Fitting a nanobody to a Mut7-C RNAse domain-containing protein

How does a binder cover a surface where oily side chains sit among polar and charged ones? Burying hydrocarbon is favorable, but a polar group stripped of its water needs a new partner. That is the problem posed by a patch of helix and loops on our target, a Mut7-C RNAse domain-containing protein from Nitratifractor. Every structure and binding outcome here comes from computer prediction, and none is measured.

The target sequence is: MDGILSEKSLMRDDRVSRAKPAFIADAHLGKLARHLRFGGWDTLYFPSIADGELLNLARIQERILLTRDRGIHLGKGVRLHRLEAEELLPALIELAETFDLADTYDPFTRCMVCNTELQPIEADAVRGKVPPLVSRHFHTFKTCPHCQRIYWPGDHYQRMLEEWKEIFTQVQNK

The starting nanobody is: QVQLVESGGGLVQAGGSLRLSCAASGSISNFYSVGWYRQAPGKQRELVAAILSSGRTNYADSVKGRFTLSRDNAKNTVYLQMNSLKPEDTAVYYCNVVRFGSYWGQGTQVTVSS

This is the structural model for those sequences.
């Protein structure tokens, strides 16, 4: 884990409430939403949703709407970010710069699949629920209370950490 | 999955009242939002009222002061009290819950005669 980013994440009472963004992603942005969830940002995503519903949800839930759709017009009180980047990594860099994501980065805290906050689970309680190799080699586990998915700092997690480290490096080198 | 069943629609004269109910098959605690939309013939579905997870309630301008949204978490039920009904309130009313997805009921017809 990146100690500097983790420490910054832990200091987020009042400023995080105003500065920590929450998102809702357009129907084709599912992979983007999962990467944002990995970084700890509350991100709604629905594979199929009408533009009117999407706008209403963004407004009433005070979320930033992420879209590439040029045909969406701002309604009253909707915060919208229209992505310039076509590819995943450039889009994440664009968002990290626009919303200062390094300031609120908090990985290993949110389910990538269902957007629910993760809870710690004792290593003894994961026995029989993960492959034996995983339960023998890892000691830190979290679970999603909604979908029961178990997370641990394996190879996928490490690749996501390295990806976000590169994203933040690119933002700083501008 | 969340199943939603609306009830309480019907025919009412202008100036009258109706109370819509939406029974959810699961807990309505910890939803991102819960509320009501409506769709009149030939028009797009529009937000009527929603309660956010914060407890804040959002109303469409056209219904403010006349409609009241409430919920009973113990019964997993959302209510829309509709007073001072007008013919332009005629529509199919849909219960909507946003949690892990966006879930909709089948709709209930409200018809307001002049």
């Amino acid at each position: 884990m990146d100690g500097i980013l983790s420490e910054k994440s832990l200091m987020r009472d009042d400023r995080v409430s105003r500065a920590k963004p929450a998102f809702i992603a357009d129907a084709h942005l599912g992979k983007l939403a999962r990467h944002l969830r990995f970084g700890g940002w509350d991100t709604l995503y629905f594979p199929s949703i009408a533009d009117g519903e999407l706008l209403n949800l963004a407004r009433i839930q005070e979320r930033i709407l992420l879209t590439r759709d040029r045909g969406i017009h701002l309604g009253k009180g909707v915060r919208l970010h229209r992505l310039e980047a076509e590819e995943l990594l450039p889009a994440l860099i664009e968002l990290a710069e626009t919303f200062d994501l390094a300031d609120t980065y908090d990985p290993f805290t949110r389910c990538m699949v269902c957007n629910t906050e993760l809870q710690p689970i004792e290593a003894d309680a994961v026995r029989g629920k993960v492959p034996p190799l995983v339960s023998r080699h890892f000691h830190t586990f979290k679970t999603c209370p909604h979908c029961q998915r178990i997370y641990w700092p394996g190879d996928h997690y490490q690749r996501m950490l390295e990806e976000w480290k590169e994203i933040f490096t690119q933002v700083q080198n501008k | 999955q969340v199943q939603l069943v609306e009830s309480g629609g019907g025919l009412v004269q202008a100036g009258g009242s109706l109370r819509l109910s939406c029974a959810a098959s699961g807990s309505i605690s910890n939803f991102y939002s819960v509320g009501w939309y409506r769709q009149a013939p030939g028009k797009q579905r529009e937000l009527v009222a929603a309660i956010l997870s914060s407890g804040r309630t959002n109303y469409a301008d056209s219904v403010k002061g006349r409609f009241t949204l409430s919920r009973d978490n113990a019964k997993n039920t959302v209510y829309l009290q509709m007073n001072s009904l007008k013919p332009e309130d005629t529509a199919v009313y849909y219960c909507n819950v946003v949690r892990f997805g966006s879930y909709w009921g089948q709709g209930t017809q409200v018809t307001v005669s002049s």

Residues are numbered sequentially along each chain, without an antibody numbering scheme. Each variant is made from the best design so far, the reference, and compared with it. We begin with the starting nanobody, which cannot be placed reliably on the target.

Does substituting Y to Q at position 32 gain or lose affinity? It is predicted to lose affinity. A flexible amide replaces an aromatic ring in CDR1, the first binding loop. Neither design settles into a trustworthy pose, so contacts cannot explain the loss.

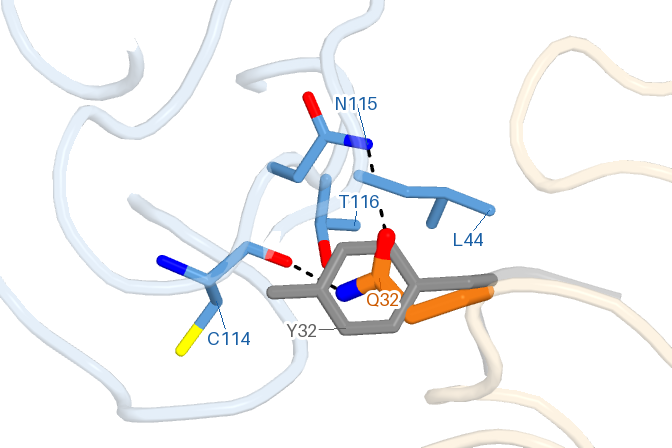
Y to Q at position 32, with the old binder laid onto the new pose, shows the old side chain in gray, the new in orange, and target L44, C114, N115 and T116 in blue. Each close-up shows one of several predicted models, with close polar atoms joined by dashes; the text counts only contacts that most of the models share.

Say we engineer N to M at position 58: gain, loss, or no real change? A predicted loss. This CDR2 position trades a short polar side chain for a longer, oily one, but the placement remains too uncertain to suggest why that hurts.

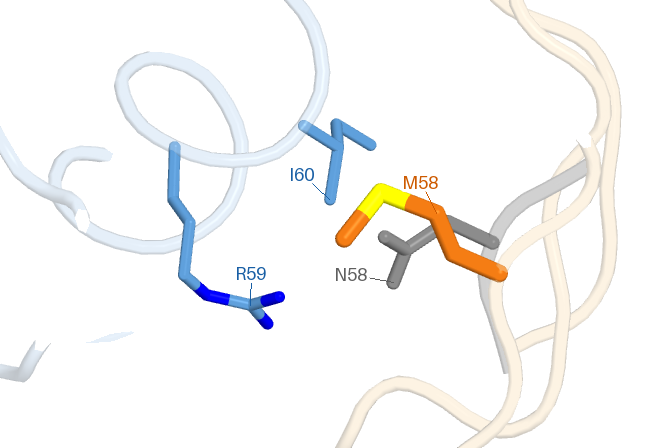
N to M at position 58 is shown with target R59 and I60.

With F to T at position 100, does the binder hold on as well as the reference? No, it is predicted to hold on less well. CDR3 gives up a large ring for a small hydroxyl-bearing group, again without a dependable pose to interpret.

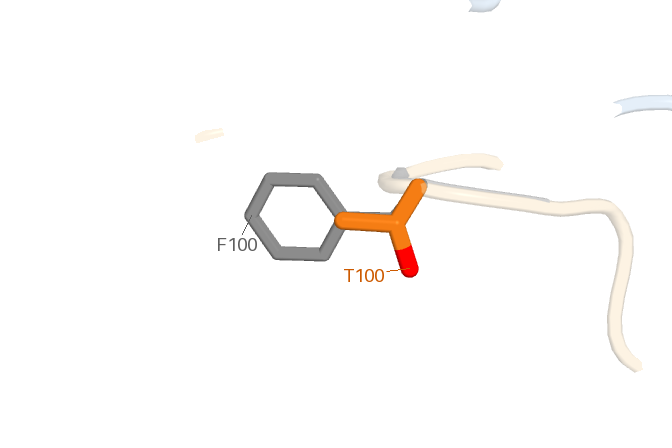
F to T at position 100 is shown with the old binder laid onto the new pose and no target residue close enough to draw.

What does S to Q at position 33 do to affinity? It raises the predicted affinity greatly, and a well-defined complex emerges. In CDR1, Q33 lies against L57 and I60 of the target helix and hydrogen bonds to target Q61. Glutamine probably suits this mixed surface because it outreaches serine, offering a hydrocarbon stem to the oily residues and an amide tip to the polar one. This variant becomes the reference.

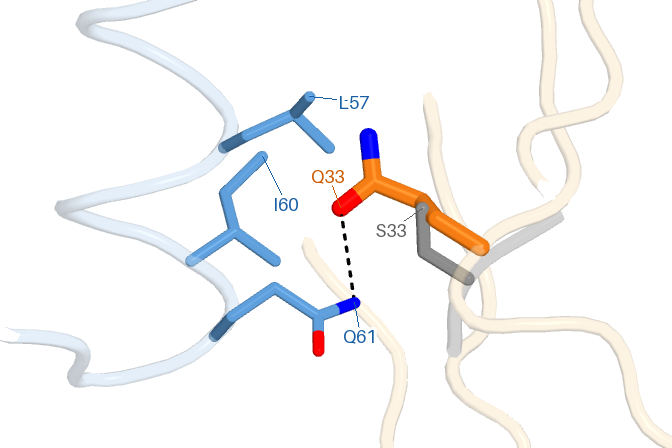
S to Q at position 33 is shown with target L57, I60 and Q61.

Does N to I at position 58 improve binding, or is it a liability? It is a predicted liability. N58 rests against target I60, whereas isoleucine only grazes it. Binder W104 gains a hydrogen bond to target E53, but Q33 loses target L57, Y37 loses its hydrogen bond to target N56, and L52 loses target Q61. The branched side chain may shift how the binder sits. Neither oily replacement has bettered N58.

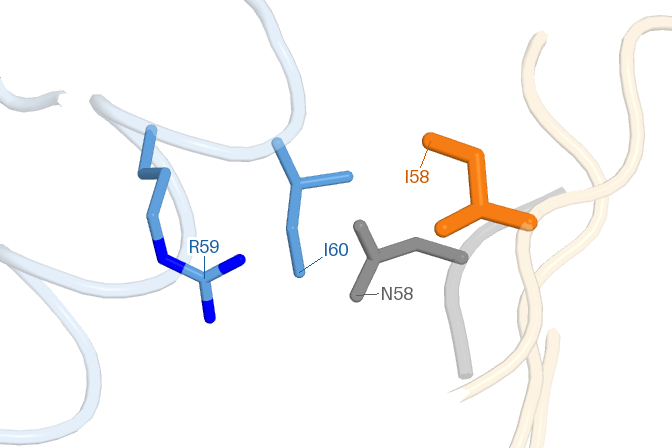
N to I at position 58 is shown with target R59 and I60.

Does the variant with S to L at position 102 gain or lose affinity? It gains predicted affinity. Serine in CDR3 hydrogen bonds to target E53, and leucine gives that up to nestle against target I49. An exposed hydrogen bond competes with water, so covering a hydrophobic residue is plausibly the better bargain. L102 joins Q33 in the reference.

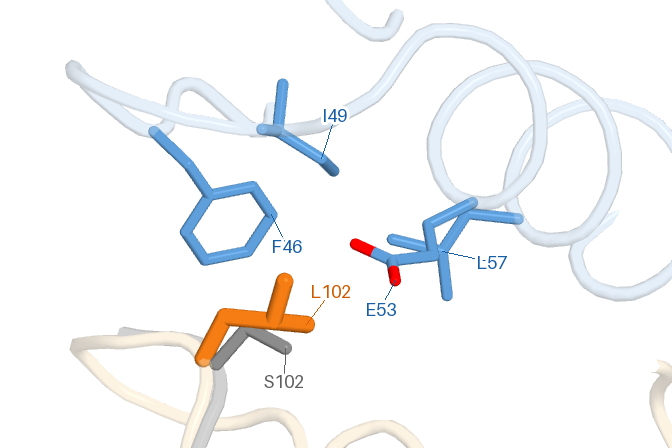
S to L at position 102 is shown with target F46, I49, E53 and L57.

Say we put in L to Y at position 52: does binding rise, fall, or stay level? The prediction is a steep fall. L52 in CDR2 leans on target I60, but with tyrosine the binder no longer has a reliable placement. The ring is probably too bulky this close to the helix.

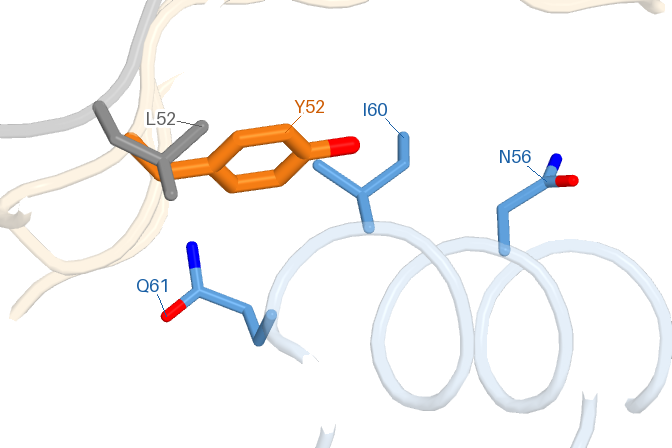
L to Y at position 52 is shown with the variant laid onto the earlier design's pose, beside target N56, I60 and Q61.

After Y to F at position 32, does the binder still hold on as well as before? No, its modelled hold is far weaker. Y32 lies against target L44 and hydrogen bonds to target N115 and, through backbone, to Q61. Phenylalanine merely brushes Q61. Binder F100 moves from target C114 to T116, V98 leaves target F46, and Y37 loses its bond to target N56. Only a hydroxyl is removed, which suggests that it helps anchor the pose.

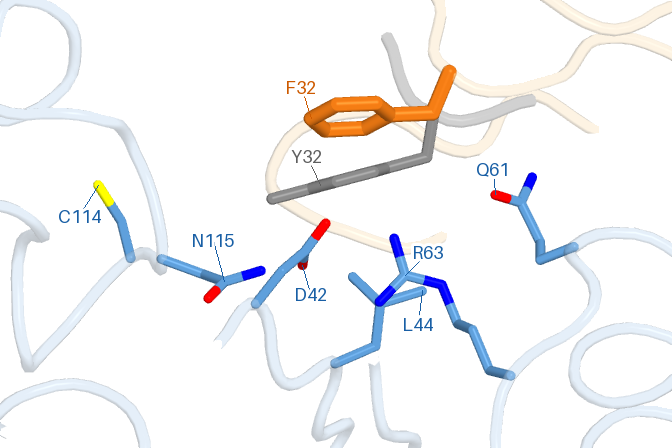
Y to F at position 32 is shown with target residues including L44, Q61 and N115.

What does Q to M at position 33 do to affinity? It lowers the computed affinity. In this reference Q33 touches target L57 and hydrogen bonds to Q61. Methionine covers both L57 and I60, and binder L102 gains contact with target E53, but the bond to Q61 disappears. Length and packing seem insufficient without the polar tip.

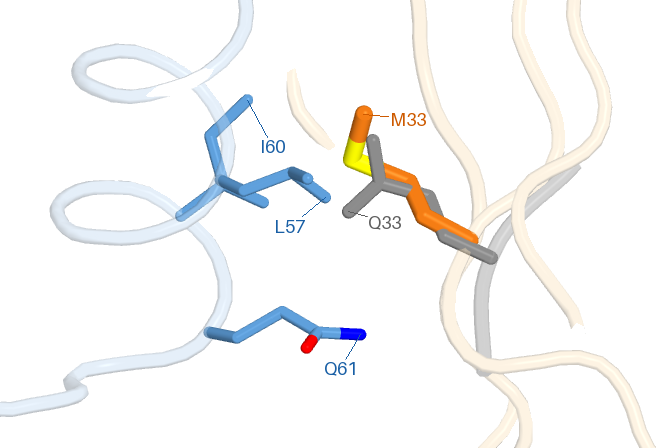
Q to M at position 33 is shown with target L57, I60 and Q61.

Is R to Y at position 56 an improvement or a liability? A liability, the prediction says. R56 in CDR2 hydrogen bonds to the backbone of target I60, while tyrosine finds no lasting contact, and binder Y37 loses its bond to target N56. Arginine's long, flexible chain likely delivers a hydrogen bond donor where the rigid ring cannot.

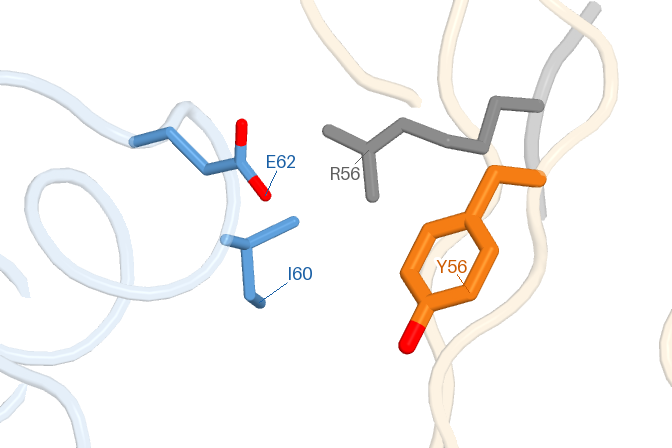
R to Y at position 56 is shown with target I60 and E62.

Does combining R to T at position 99 with F to S at position 100 gain or lose affinity? The pair is predicted to gain affinity. In CDR3, R99 only skims target F46, and T99 skims both L44 and F46. F100 lies against target C114 and H146, while S100 keeps the C114 contact and hydrogen bonds to H146. That bond may help, as may shedding a large charged side chain, but we cannot divide the credit. The earlier loss with threonine at 100, in a binder without a settled pose, cannot decide it either. Both substitutions enter the reference.

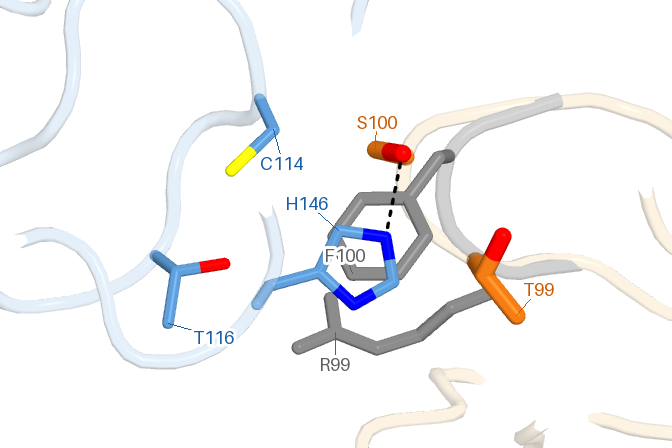
R to T at position 99 and F to S at position 100 are shown with target C114, T116 and H146.

Say we engineer A to L at position 50: gain, loss, or no real change? A modelled loss. At the base of CDR2, alanine hardly reaches target I60, and leucine presses against it. The framework, however, loses ground: Y37 leaves target E53, R45 loses its salt bridge to E53, and L47 leaves target N56. The added bulk may prop this face of the binder away from the helix.

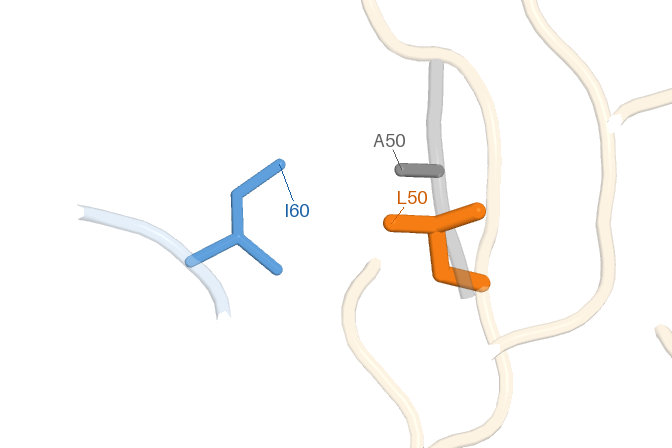
A to L at position 50 is shown with target I60.

With L to V at position 52, does the binder keep its hold? Yes, and it is predicted to hold even better. Leucine rests on target I60, whereas valine only brushes I60 and Q61. Binder Q33 regains contact with I60, although binder R45 loses its salt bridge to target E53. A smaller residue may let the helix settle against Q33, which would also fit the large loss with tyrosine. V52 is carried forward.

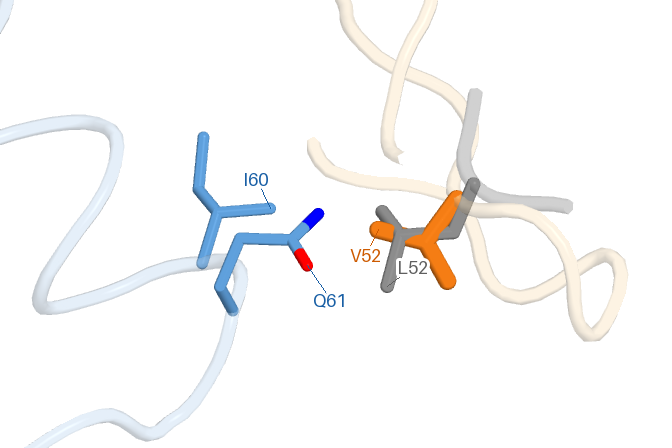
L to V at position 52 is shown with target I60 and Q61.

What does V to E at position 98 do to affinity? It sharply lowers the predicted affinity. V98 in CDR3 sits against target F46 and L57, and with glutamate no dependable pose remains. The likely cost is burying a negative charge among hydrophobic side chains that cannot replace its water.

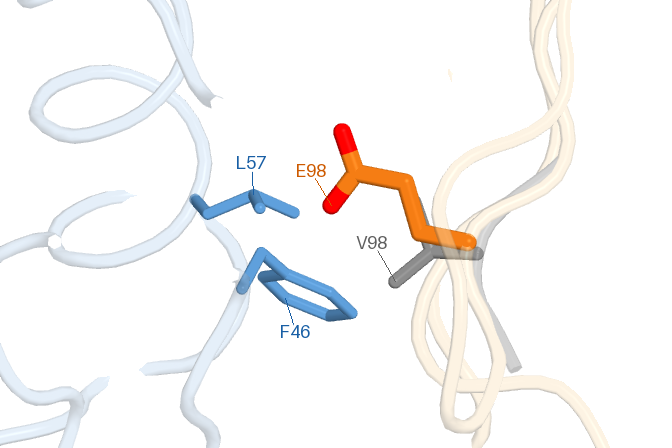
V to E at position 98 is shown with the variant laid onto the earlier design's pose, beside target F46 and L57.

Does Y to F at position 32 help or hurt in the present reference? It is predicted to hurt, though less severely than before. The ring now keeps target L44 and the backbone bond to Q61, but the hydrogen bond to N115 becomes simple contact. Binder N30, L47 and R56 gain contacts with target T116, I60 and E62, respectively, while Y37 loses target E53 and N56, and L47 loses N56. The hydroxyl appears useful in both backgrounds.

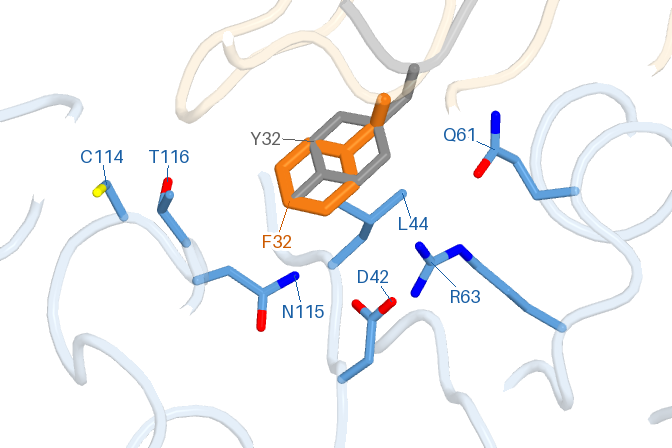
Y to F at position 32 is shown with target residues including L44, Q61, N115 and T116.

The best design overall carries Q33, V52, T99, S100 and L102. It has a confidently modelled interface and is predicted to bind far better than the start.

Its sequence is: QVQLVESGGGLVQAGGSLRLSCAASGSISNFYQVGWYRQAPGKQRELVAAIVSSGRTNYADSVKGRFTLSRDNAKNTVYLQMNSLKPEDTAVYYCNVVTSGLYWGQGTQVTVSS

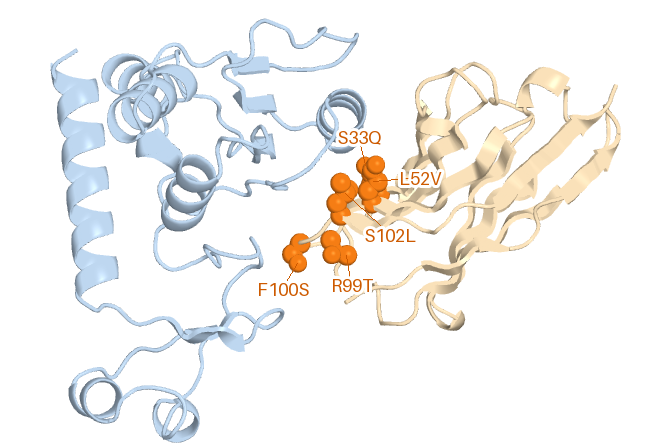
The final complex shows the target in pale blue and the binder in pale orange, with side chains that differ from the start as orange spheres.

So what does this target want? The predictions favor hydrophobic side chains, binder V98 and L102, over the patch formed by target F46, I49 and L57. Around it they favor well-placed hydrogen bonds: binder Y32 to target N115 and Q61, Q33 to Q61, and R56 to the backbone of I60. Small polar T99 and S100 are favored as a pair, with S100 bonding to target H146. Binder N58 rests on target I60, while framework Y37, L47 and W104 cover target E53 and N56.

The predictions also favor keeping positions 50 and 52 small, and they argue against a negative charge at 98, oily replacements at 58, a ring in place of R56, and removing the polar tips of Y32 and Q33. Extra contact at one position is worth little if it unseats the rest of the interface.